The target is a bacterial protein of the Hsp20/alpha crystallin family: MVSDFNRLQQQMRRLMEDMVHQLSPRFLLDQRVWYPQMDIMETPQAFVILADASGLKKNEIQVTIKKNLVYLYGRRERPSTPETMRFLQMEIEYGSFERVFQLPVLINEDKIEAQYQDGLLTITLPKKPTQAKTIPIK

The starting binder is a nanobody of 116 residues: QVQLQESGGGLVQPGGSLRLSCAASGDISSILAVGWYRQSPGKQRELVATIFDDIDGNHVYSVKGRFTISRENAKNAWYLQMNSLKPEDTGVYYCHAYLSGYLSSWGQGTQVTVSS

The predicted pose of the binder on its target:
């Protein structure tokens, strides 16, 4: 009886969490901090971050790598507007953002590449090569 | 599962200094980085400072040169030293932690008021 009730409550909680996860972050209380939508992909040789970063300027994007941590910063400024206008709708988000990613392996910091084209930011983070060391048996 | 508690806010005159503290409890090992945000009335929260695992103090900063972030590992505490305060620095200051698993945690905020 009590275990059945607890099971139902956990199922309802999980369902509500899935619904909240499917909603855009801009519907949640934590939407007070904006950041672009991003995909993180892994291949055998590299990690790739793809960000929908339209409106960012290349010189305001910072990517910093330390060990397996990736720090990404950017800023999107609202365009200046005439004094004689009012907004009928305001959905575009602006401001500075940061993202911190922890990757499962070390990154070859010397071979990191970043490209910004057509509003898409692509960051390629090659994995550090692993060399096996053969121990001689005497 | 990380709780953050800010302290050290208050009223200060222009040109003064304050030191904010952020104490963490719970799953400390999940914390990857800690930063400070501030929010003035009617505005979005803005990033003030972030510190990484390597303690580089990577400052992204409308307040460049006036604020310094630091950490004290033994106490699970992070600090924001704010110098040469201006009325524009008035707002609620929030501690924010980046956690493993793409999670984060926010403190409740501490008020800083800069006025004569």
């Amino acid at each position: 009886m009590v275990s059945d009730f607890n099971r139902l409550q956990q199922q309802m909680r999980r369902l509500m969490e899935d619904m909240v996860h499917q909603l855009s972050p801009r519907f949640l209380l934590d939407q007070r901090v904006w950041y672009p939508q991003m995909d993180i992909m892994e291949t055998p040789q590299a990690f790739v971050i793809l960000a929908d970063a339209s409106g960012l300027k290349k010189n305001e994007i910072q990517v910093t790598i330390k060990k397996n941590l990736v720090y990404l910063y950017g800023r999107r400024e609202r365009p200046s507007t005439p004094e004689t206008m009012r907004f009928l709708q305001m959905e575009i988000e602006y401001g500075s953002f940061e993202r911190v990613f922890q990757l499962p392996v070390l990154i070859n910091e010397d071979k990191i590449e970043a490209q910004y084209q057509d509003g898409l930011l692509t960051i390629t983070l090659p994995k550090k090569p692993t060399q096996a060391k053969t121990i001689p048996i005497k | 599962q990380v709780q953050l508690q800010e302290s050290g806010g208050g009223l200060v005159q222009p040109g003064g200094s304050l030191r904010l503290s952020c104490a963490a409890s719970g799953d400390i090992s999940s914390i990857l980085a800690v930063g400070w945000y501030r929010q003035s009335p009617g505005k979005q929260r803005e990033l003030v400072a972030t510190i990484f695992d390597d303690i580089d103090g990577n400052h992204v900063y409308s307040v460049k040169g006036r604020f310094t972030i630091s950490r004290e590992n033994a106490k699970n505490a992070w600090y924001l030293q704010m110098n040469s305060l201006k009325p524009e620095d008035t707002g609620v200051y929030y501690c924010h932690a980046y956690l493993s698993g793409y999670l984060s945690s926010w403190g409740q905020g501490t008020q800083v008021t800069v006025s004569s």

The site is mostly a beta-strand surface. On the target, Leu69, Tyr71, Tyr73, Val100 and Phe101 offer nonpolar and aromatic side chains, with the charged Lys66 and Glu98 among them and Val33 on a loop. The nanobody meets this surface with its three CDR loops and part of its framework.

All structures and binding outcomes here are computational estimates, and none has been measured. Residues are numbered sequentially along each chain, without an antibody numbering scheme. Replacements are always in the nanobody, and each candidate is compared with the parent sequence, the best design up to that point.

The first candidate is Phe52→Met/Tyr98→Phe. In CDR2, Phe52 rests on the target's Tyr71, while Tyr98 in CDR3 lies against target Glu98 and Val100 and hydrogen-bonds to the glutamate. The pair is expected to help, and it becomes the parent sequence. In a shifted pose, Met52 reaches Leu69 as well as Tyr71, Phe98 loses the hydrogen bond but adds Arg99, and the binder's Leu32 gains Val100. Broader packing may outweigh the lost bond.

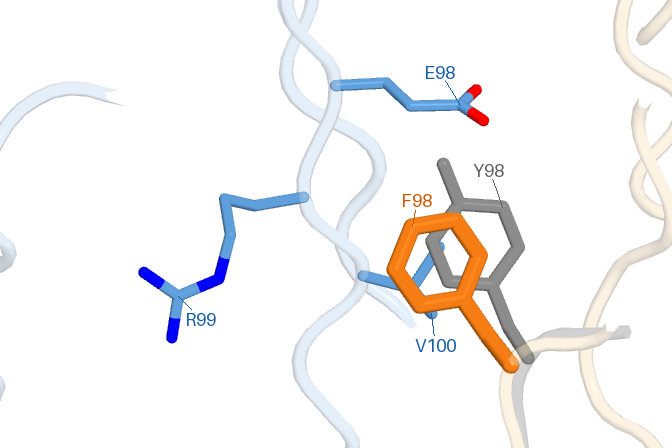
Tyr98→Phe beside target Glu98, Arg99 and Val100, with the old side chain in gray, the new one in orange and target residues in blue. Here and below, any dashes link polar atoms that lie close in one sampled model; the text follows the consensus of the predictions, so the two can differ.

Next comes His59→Tyr/Phe98→Leu. His59 in CDR2 touches target Lys66, and Phe98 covers the strand from Glu98 to Val100. This candidate ranks far worse, and the model cannot place it reliably. Leucine may be a poor substitute for a flat ring across that strand, though the bulkier residue at 59 could also be responsible.

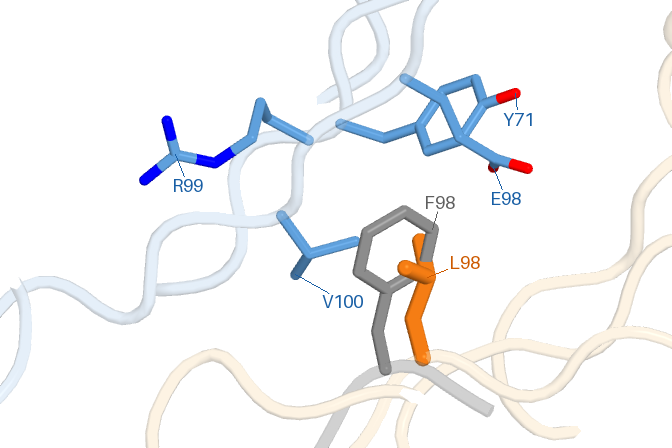
Phe98→Leu with target Tyr71, Glu98, Arg99 and Val100.

Met52→Leu/Gly57→Phe alters two CDR2 residues, the methionine lying on target Leu69 and Tyr71 and a glycine with no steady partner. The result is expected to be a stronger binder, and both replacements are carried forward. Leu52 only grazes Lys66 and Tyr71, but Phe57 settles on Thr64, and a shift in pose brings the binder's Ile55 against Lys66. A ring where there was no side chain plausibly extends the interface.

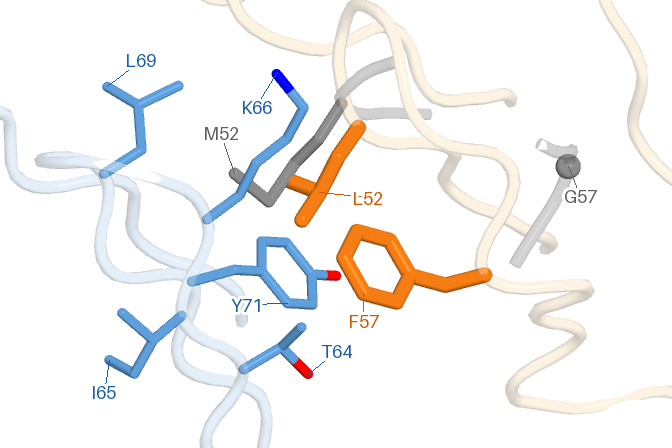
Met52→Leu/Gly57→Phe near target Thr64, Lys66, Leu69 and Tyr71.

In Asp54→Ala/Gly101→Leu, the CDR2 aspartate being replaced forms a salt bridge with target Lys66, and the CDR3 glycine just brushes Gln102. By the model, this candidate is much less likely to bind, and no dependable pose emerges. Alanine cannot pair with lysine, and leucine may crowd or stiffen a loop that relies on glycine.

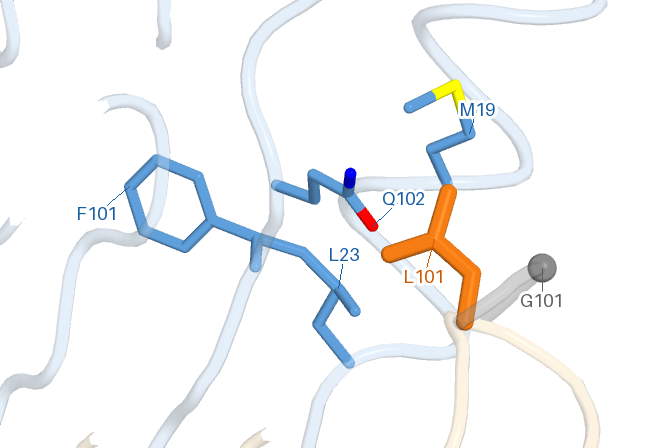
Gly101→Leu among target Met19, Leu23, Phe101 and Gln102.

Phe57→Leu/Phe98→Tyr changes the ring on target Thr64 and the ring spanning Glu98 to Val100. It ranks worse than the parent sequence. As the pose moves, Tyr98 recovers its hydrogen bond to Glu98 but leaves Arg99, and Leu57 finds no steady partner. The missing contact at 57 is a plausible cost.

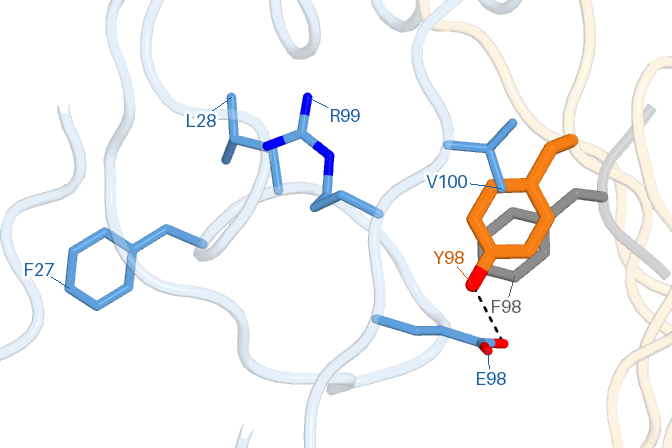
Phe98→Tyr alongside target Glu98, Arg99 and Val100.

The next candidate, Leu32→Lys/Phe57→Trp, reaches into CDR1, where Leu32 nestles among target Leu69, Val100 and Gln102. Phe57 still sits on Thr64. The combination is computed to be strongly unfavorable, leaving the complex without a trustworthy structure. Burying a charge beside leucine and valine is usually costly, and tryptophan may be too large for position 57.

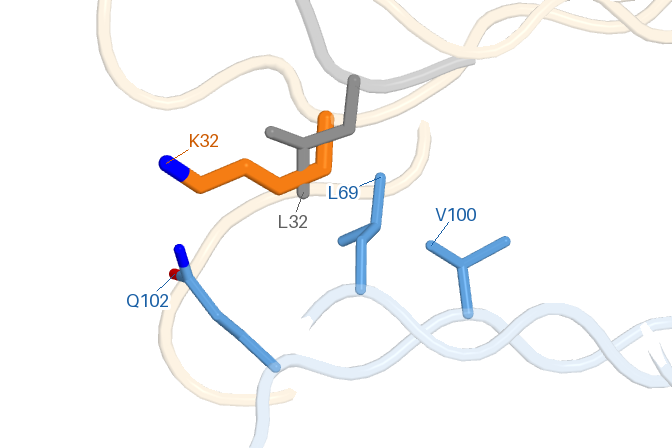
Leu32→Lys facing target Leu69, Val100 and Gln102.

Leu32→Trp/Ser104→Leu replaces the same leucine, along with a CDR3 serine that skims target Leu28. This is expected to hurt considerably. Trp32 keeps the leucine's partners, and Leu104 has no steady contact. In the altered pose, the binder's Leu52 gains Lys66 and His96 hydrogen-bonds to Glu98, but framework residues Tyr37 and Trp106 both lose target Val33. The large indole may fit only by displacing the nanobody.

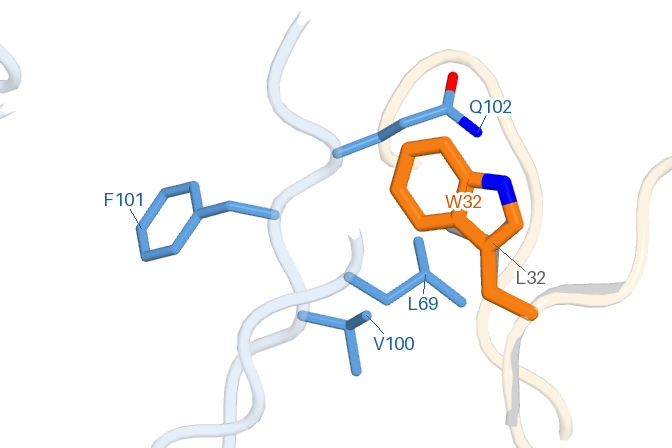
Leu32→Trp with target Leu69, Val100, Phe101 and Gln102, the old binder laid onto the new pose.

With Asp54→Arg/Leu103→Ser, the changes fall on the salt bridge to target Lys66 and on a CDR3 leucine with no lasting contact. A much weaker binder is expected. The pose shifts, and neither new residue holds on to the target. Arginine puts a positive charge near Lys66 and Lys67, so repulsion may compound the loss of the bridge.

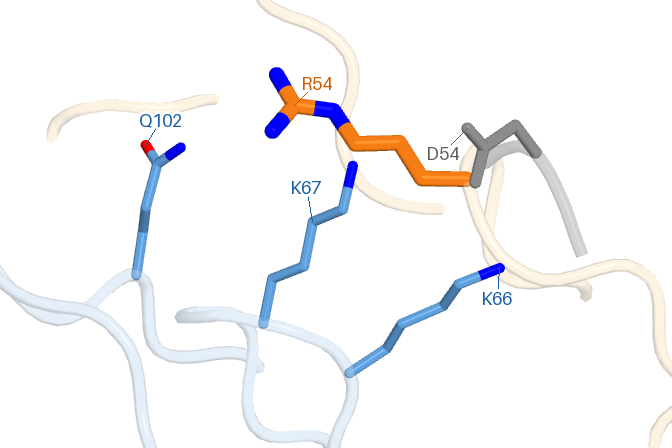
Asp54→Arg near target Lys66, Lys67 and Gln102.

Leu32→Phe/Gly101→His puts rings in place of the leucine on target Leu69, Val100 and Gln102 and the glycine at the edge of Gln102. The candidate is less likely to bind, by the model. Phe32 keeps Leu69 and Val100 but loses Gln102, while His101 only grazes Gln22. A rigid ring may suit this patch less well than a branched side chain.

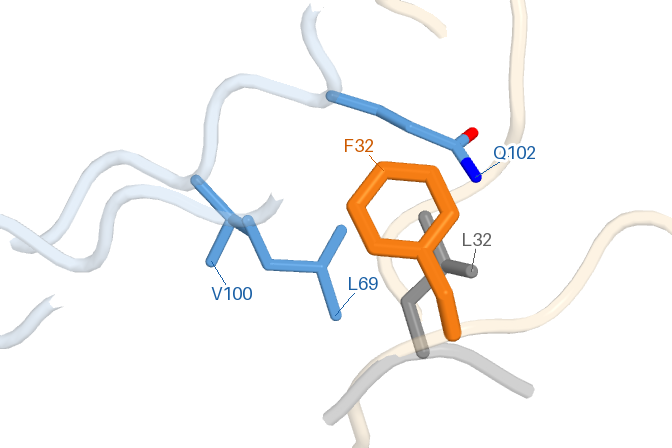
Leu32→Phe against target Leu69, Val100 and Gln102.

In Thr50→Tyr/Tyr102→Lys, the CDR2 threonine touches target Tyr71 and hydrogen-bonds to Glu98, whereas the CDR3 tyrosine makes only glancing contact with Asp18 and Gln22. The pair ranks far worse, and its placement on the target is uncertain. Tyrosine may not fit where the small threonine reaches Glu98, although losing the ring at 102 could matter too.

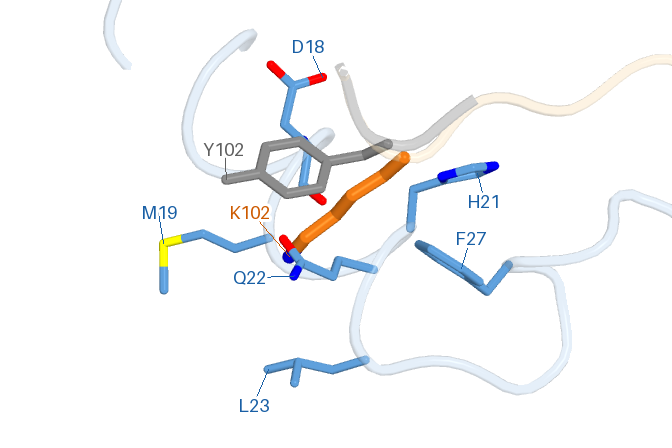
Tyr102→Lys near target Asp18, Gln22 and Phe27, the variant laid onto the earlier design's pose.

Asp56→Val/Phe98→Tyr pairs a CDR2 position that has no steady contact with the ring over target Glu98, Arg99 and Val100. This is computed to be favorable and gives the new parent sequence. Tyr98 keeps all those partners and hydrogen-bonds to Glu98, including its backbone. The pose adjusts so that the binder's Leu32 meets Phe101, and Ala33 and Leu52 meet Val100, while Tyr37 loses its bond to Glu98 and Thr50 leaves Tyr71.

Val56 makes no steady contact, so any contribution is probably indirect. The same Phe98→Tyr ranked worse alongside Phe57→Leu, which suggests that its partner replacement matters.

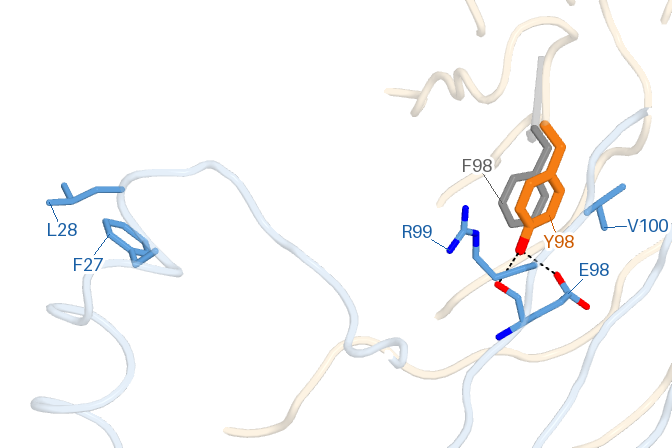
Phe98→Tyr at target Glu98, Arg99 and Val100.

Val56→Ser/Phe57→Leu changes that valine and its neighbor, whose ring now spans target Gln62, Thr64 and Tyr71. It is expected to be a weaker binder. Ser56 has no steady partner, and Leu57 keeps only Tyr71. The binder's Tyr37 and Thr50 regain their earlier contacts, but the recent gains at Val100 and Phe101 disappear. Leucine seems too small to cover the ring's footprint.

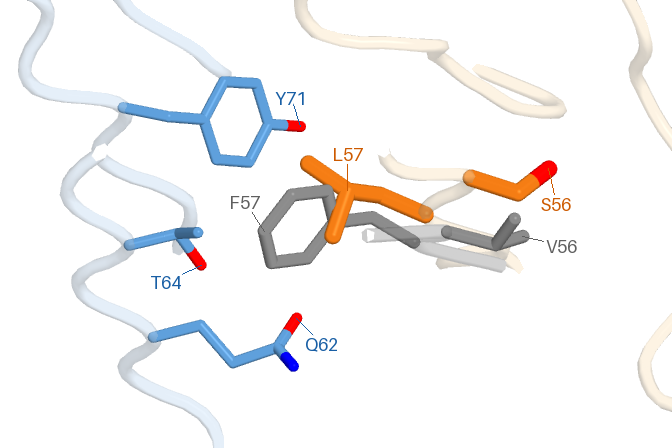
Val56→Ser/Phe57→Leu beside target Gln62, Thr64 and Tyr71.

Thr50→Ile/Leu52→Val exchanges the threonine bonded to target Glu98 and the leucine lying on Leu69 and Val100. The model finds it far less likely to bind. Ile50 touches Tyr71 instead of Glu98, and Val52 trades Leu69 for Tyr71. Elsewhere on the binder, Tyr37 picks up Glu98 and His59 leans on Tyr71, but Leu47 leaves Tyr73 and Asp53 loses its packing with Lys66. Removing a hydroxyl beside the glutamate and shortening residue 52 could both contribute.

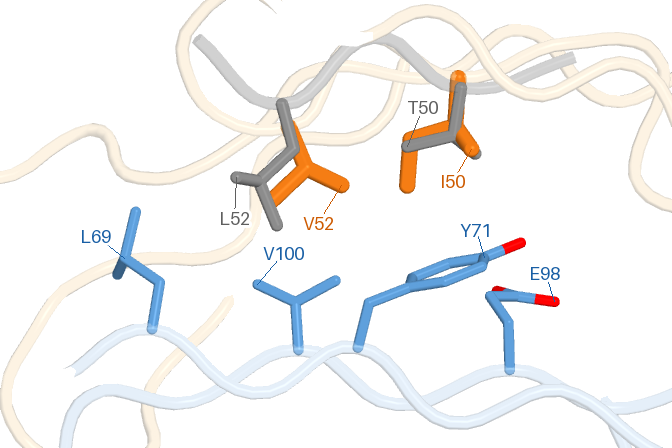
Thr50→Ile/Leu52→Val among target Leu69, Tyr71, Glu98 and Val100.

For Leu32→Phe/His59→Asn, the leucine starts against target Leu69, Phe101 and Gln102, and the histidine rests on Tyr73 while hydrogen-bonding to Tyr71. The outcome is a far worse ranking. Asn59 preserves both interactions and adds a backbone hydrogen bond with Tyr73, and the binder's Tyr37 bonds to Glu98 again. Phe32, however, touches only Leu69 and Val100. The binder's Ala33 and Leu52 lose Val100, and Tyr98 loses Arg99, so the ring may be crowding them off that strand.

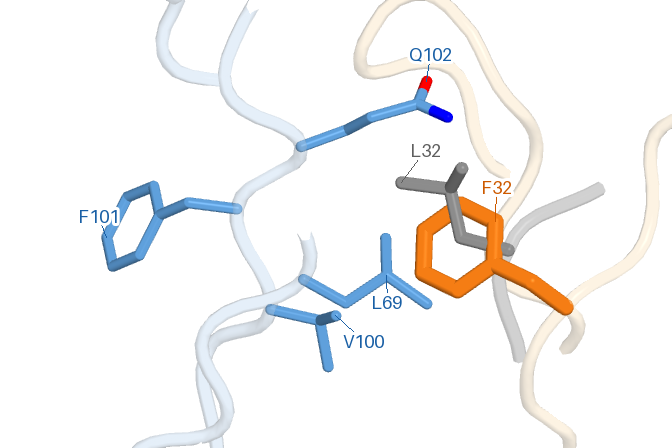
Leu32→Phe with target Leu69, Val100, Phe101 and Gln102.

Leu52→Ser/Tyr102→Phe involves the leucine on target Leu69 and Val100 and a tyrosine that, in this parent sequence, lies against Ile40 and Phe101. These replacements are expected to hurt. Phe102 keeps both partners, but Ser52 only brushes Leu69. The binder's Asp53 also loses its salt bridge to Lys66, and Phe57 slips off Gln62. A small polar residue at 52 may leave CDR2 poorly supported.

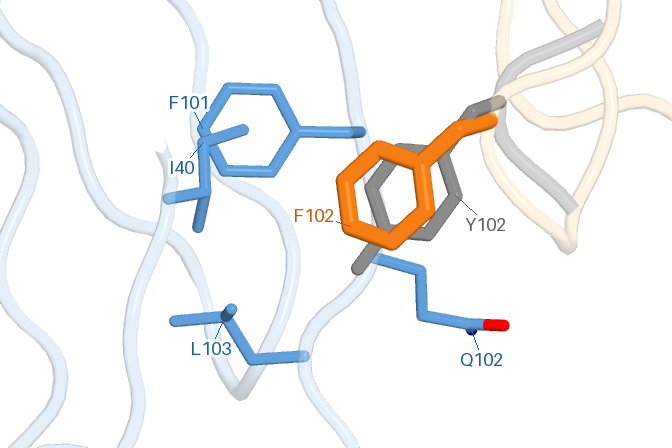
Tyr102→Phe next to target Ile40, Phe101, Gln102 and Leu103.

Asp53→Gly/Phe57→Leu replaces a CDR2 aspartate that lies against target Lys66 in a salt bridge, plus the ring across Gln62, Thr64 and Tyr71. The computed effect is strongly unfavorable. Gly53 hardly reaches Lys66, and Leu57 again holds only Tyr71. The pose shifts, restoring the earlier contacts of the binder's Tyr37 and Thr50 while loosening the packing at Val100 and Phe101. The drop is larger than in the other Leu57 candidates, which suggests that Asp53 matters.

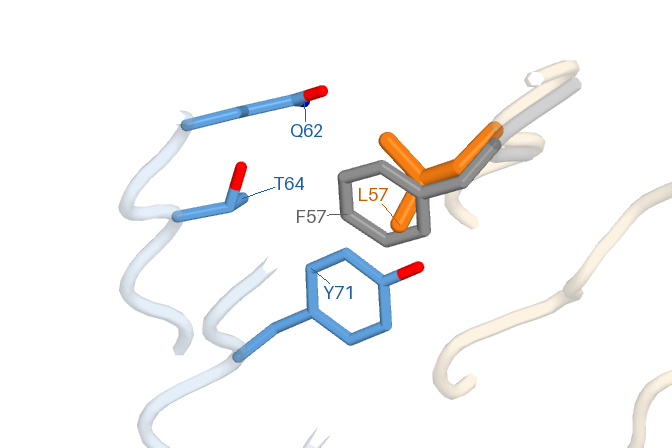
Phe57→Leu near target Gln62, Thr64 and Tyr71.

Phe57→Leu/Tyr102→Phe combines changes to the ring on target Gln62, Thr64 and Tyr71 and the ring on Ile40 and Phe101. It ranks below the parent sequence. Phe102 retains its contacts, Leu57 is left with Tyr71, and the binder's Leu52 loses Val100. Reduced coverage at 57 is the more visible explanation, but a role for the hydroxyl at 102 cannot be excluded.

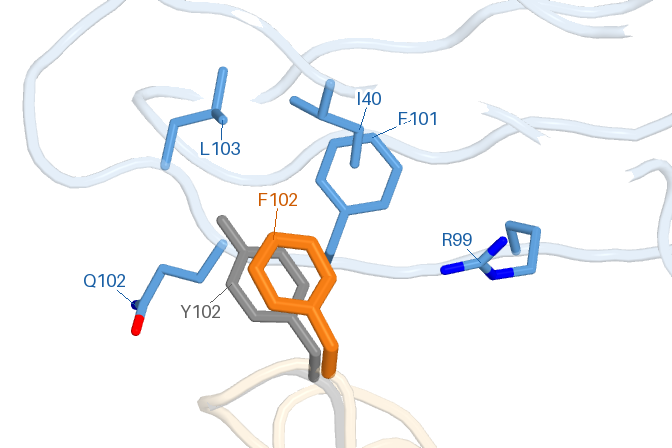
Tyr102→Phe with target Ile40, Arg99 and Phe101.

Leu32→Asn/His59→Asn puts amides in place of the leucine on target Leu69, Phe101 and Gln102 and the histidine at Tyr71 and Tyr73. This candidate is expected to bind much more weakly. Asn59 keeps the histidine's interactions, while Asn32 stays on Leu69, hydrogen-bonds to Gln102 and loses Phe101. With the pose shifted, the binder's Ser100 also bonds to Gln102 and Thr50 returns to Tyr71. The new hydrogen bonds apparently do not repay the lost nonpolar packing, though Asn59 may carry a cost of its own.

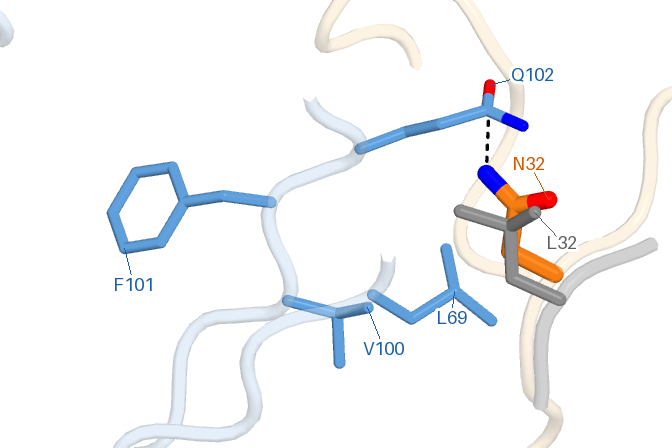
Leu32→Asn among target Leu69, Val100, Phe101 and Gln102.

The best design overall is the one produced by Asp56→Val/Phe98→Tyr. It ranks far better than the start and has a confidently predicted interface. Since position 98 has returned to tyrosine, its net changes are Phe52→Leu/Asp56→Val/Gly57→Phe, all in CDR2.

Its sequence is: QVQLQESGGGLVQPGGSLRLSCAASGDISSILAVGWYRQSPGKQRELVATILDDIVFNHVYSVKGRFTISRENAKNAWYLQMNSLKPEDTGVYYCHAYLSGYLSSWGQGTQVTVSS

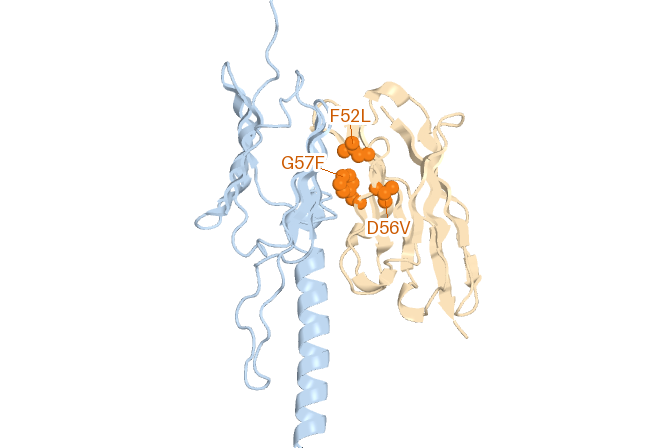
The whole final complex, with the target in pale blue, the binder in pale orange and the side chains that differ from the start as orange spheres.

Because every candidate carries paired replacements, the preferences at individual positions are inferences. The predictions favor moderately sized nonpolar side chains over the target's Leu69, Val100 and Phe101, supplied by the binder's Leu32, Ala33 and Leu52. Around these they favor aromatic rings: Phe57 across target Gln62, Thr64 and Tyr71, Tyr98 along Glu98 to Val100, and Tyr102 on Ile40 and Phe101.

The target's charges are best met, in these models, by complementary partners, with the binder's Asp53 and Asp54 at Lys66 and the hydroxyls of Thr50 and Tyr98 at Glu98. The binder's His59 adds contacts with target Tyr71 and Tyr73, and framework Tyr37 and Trp106 hold Val33.

The predictions argue against aromatic, polar or charged residues at binder position 32, shrinking 52 or 57, putting a bulkier side chain at 50 or 101, and removing or reversing the negative charges facing Lys66. Above all, they favor keeping the nonpolar packing and salt bridges intact, since several candidates gain hydrogen bonds and still rank worse.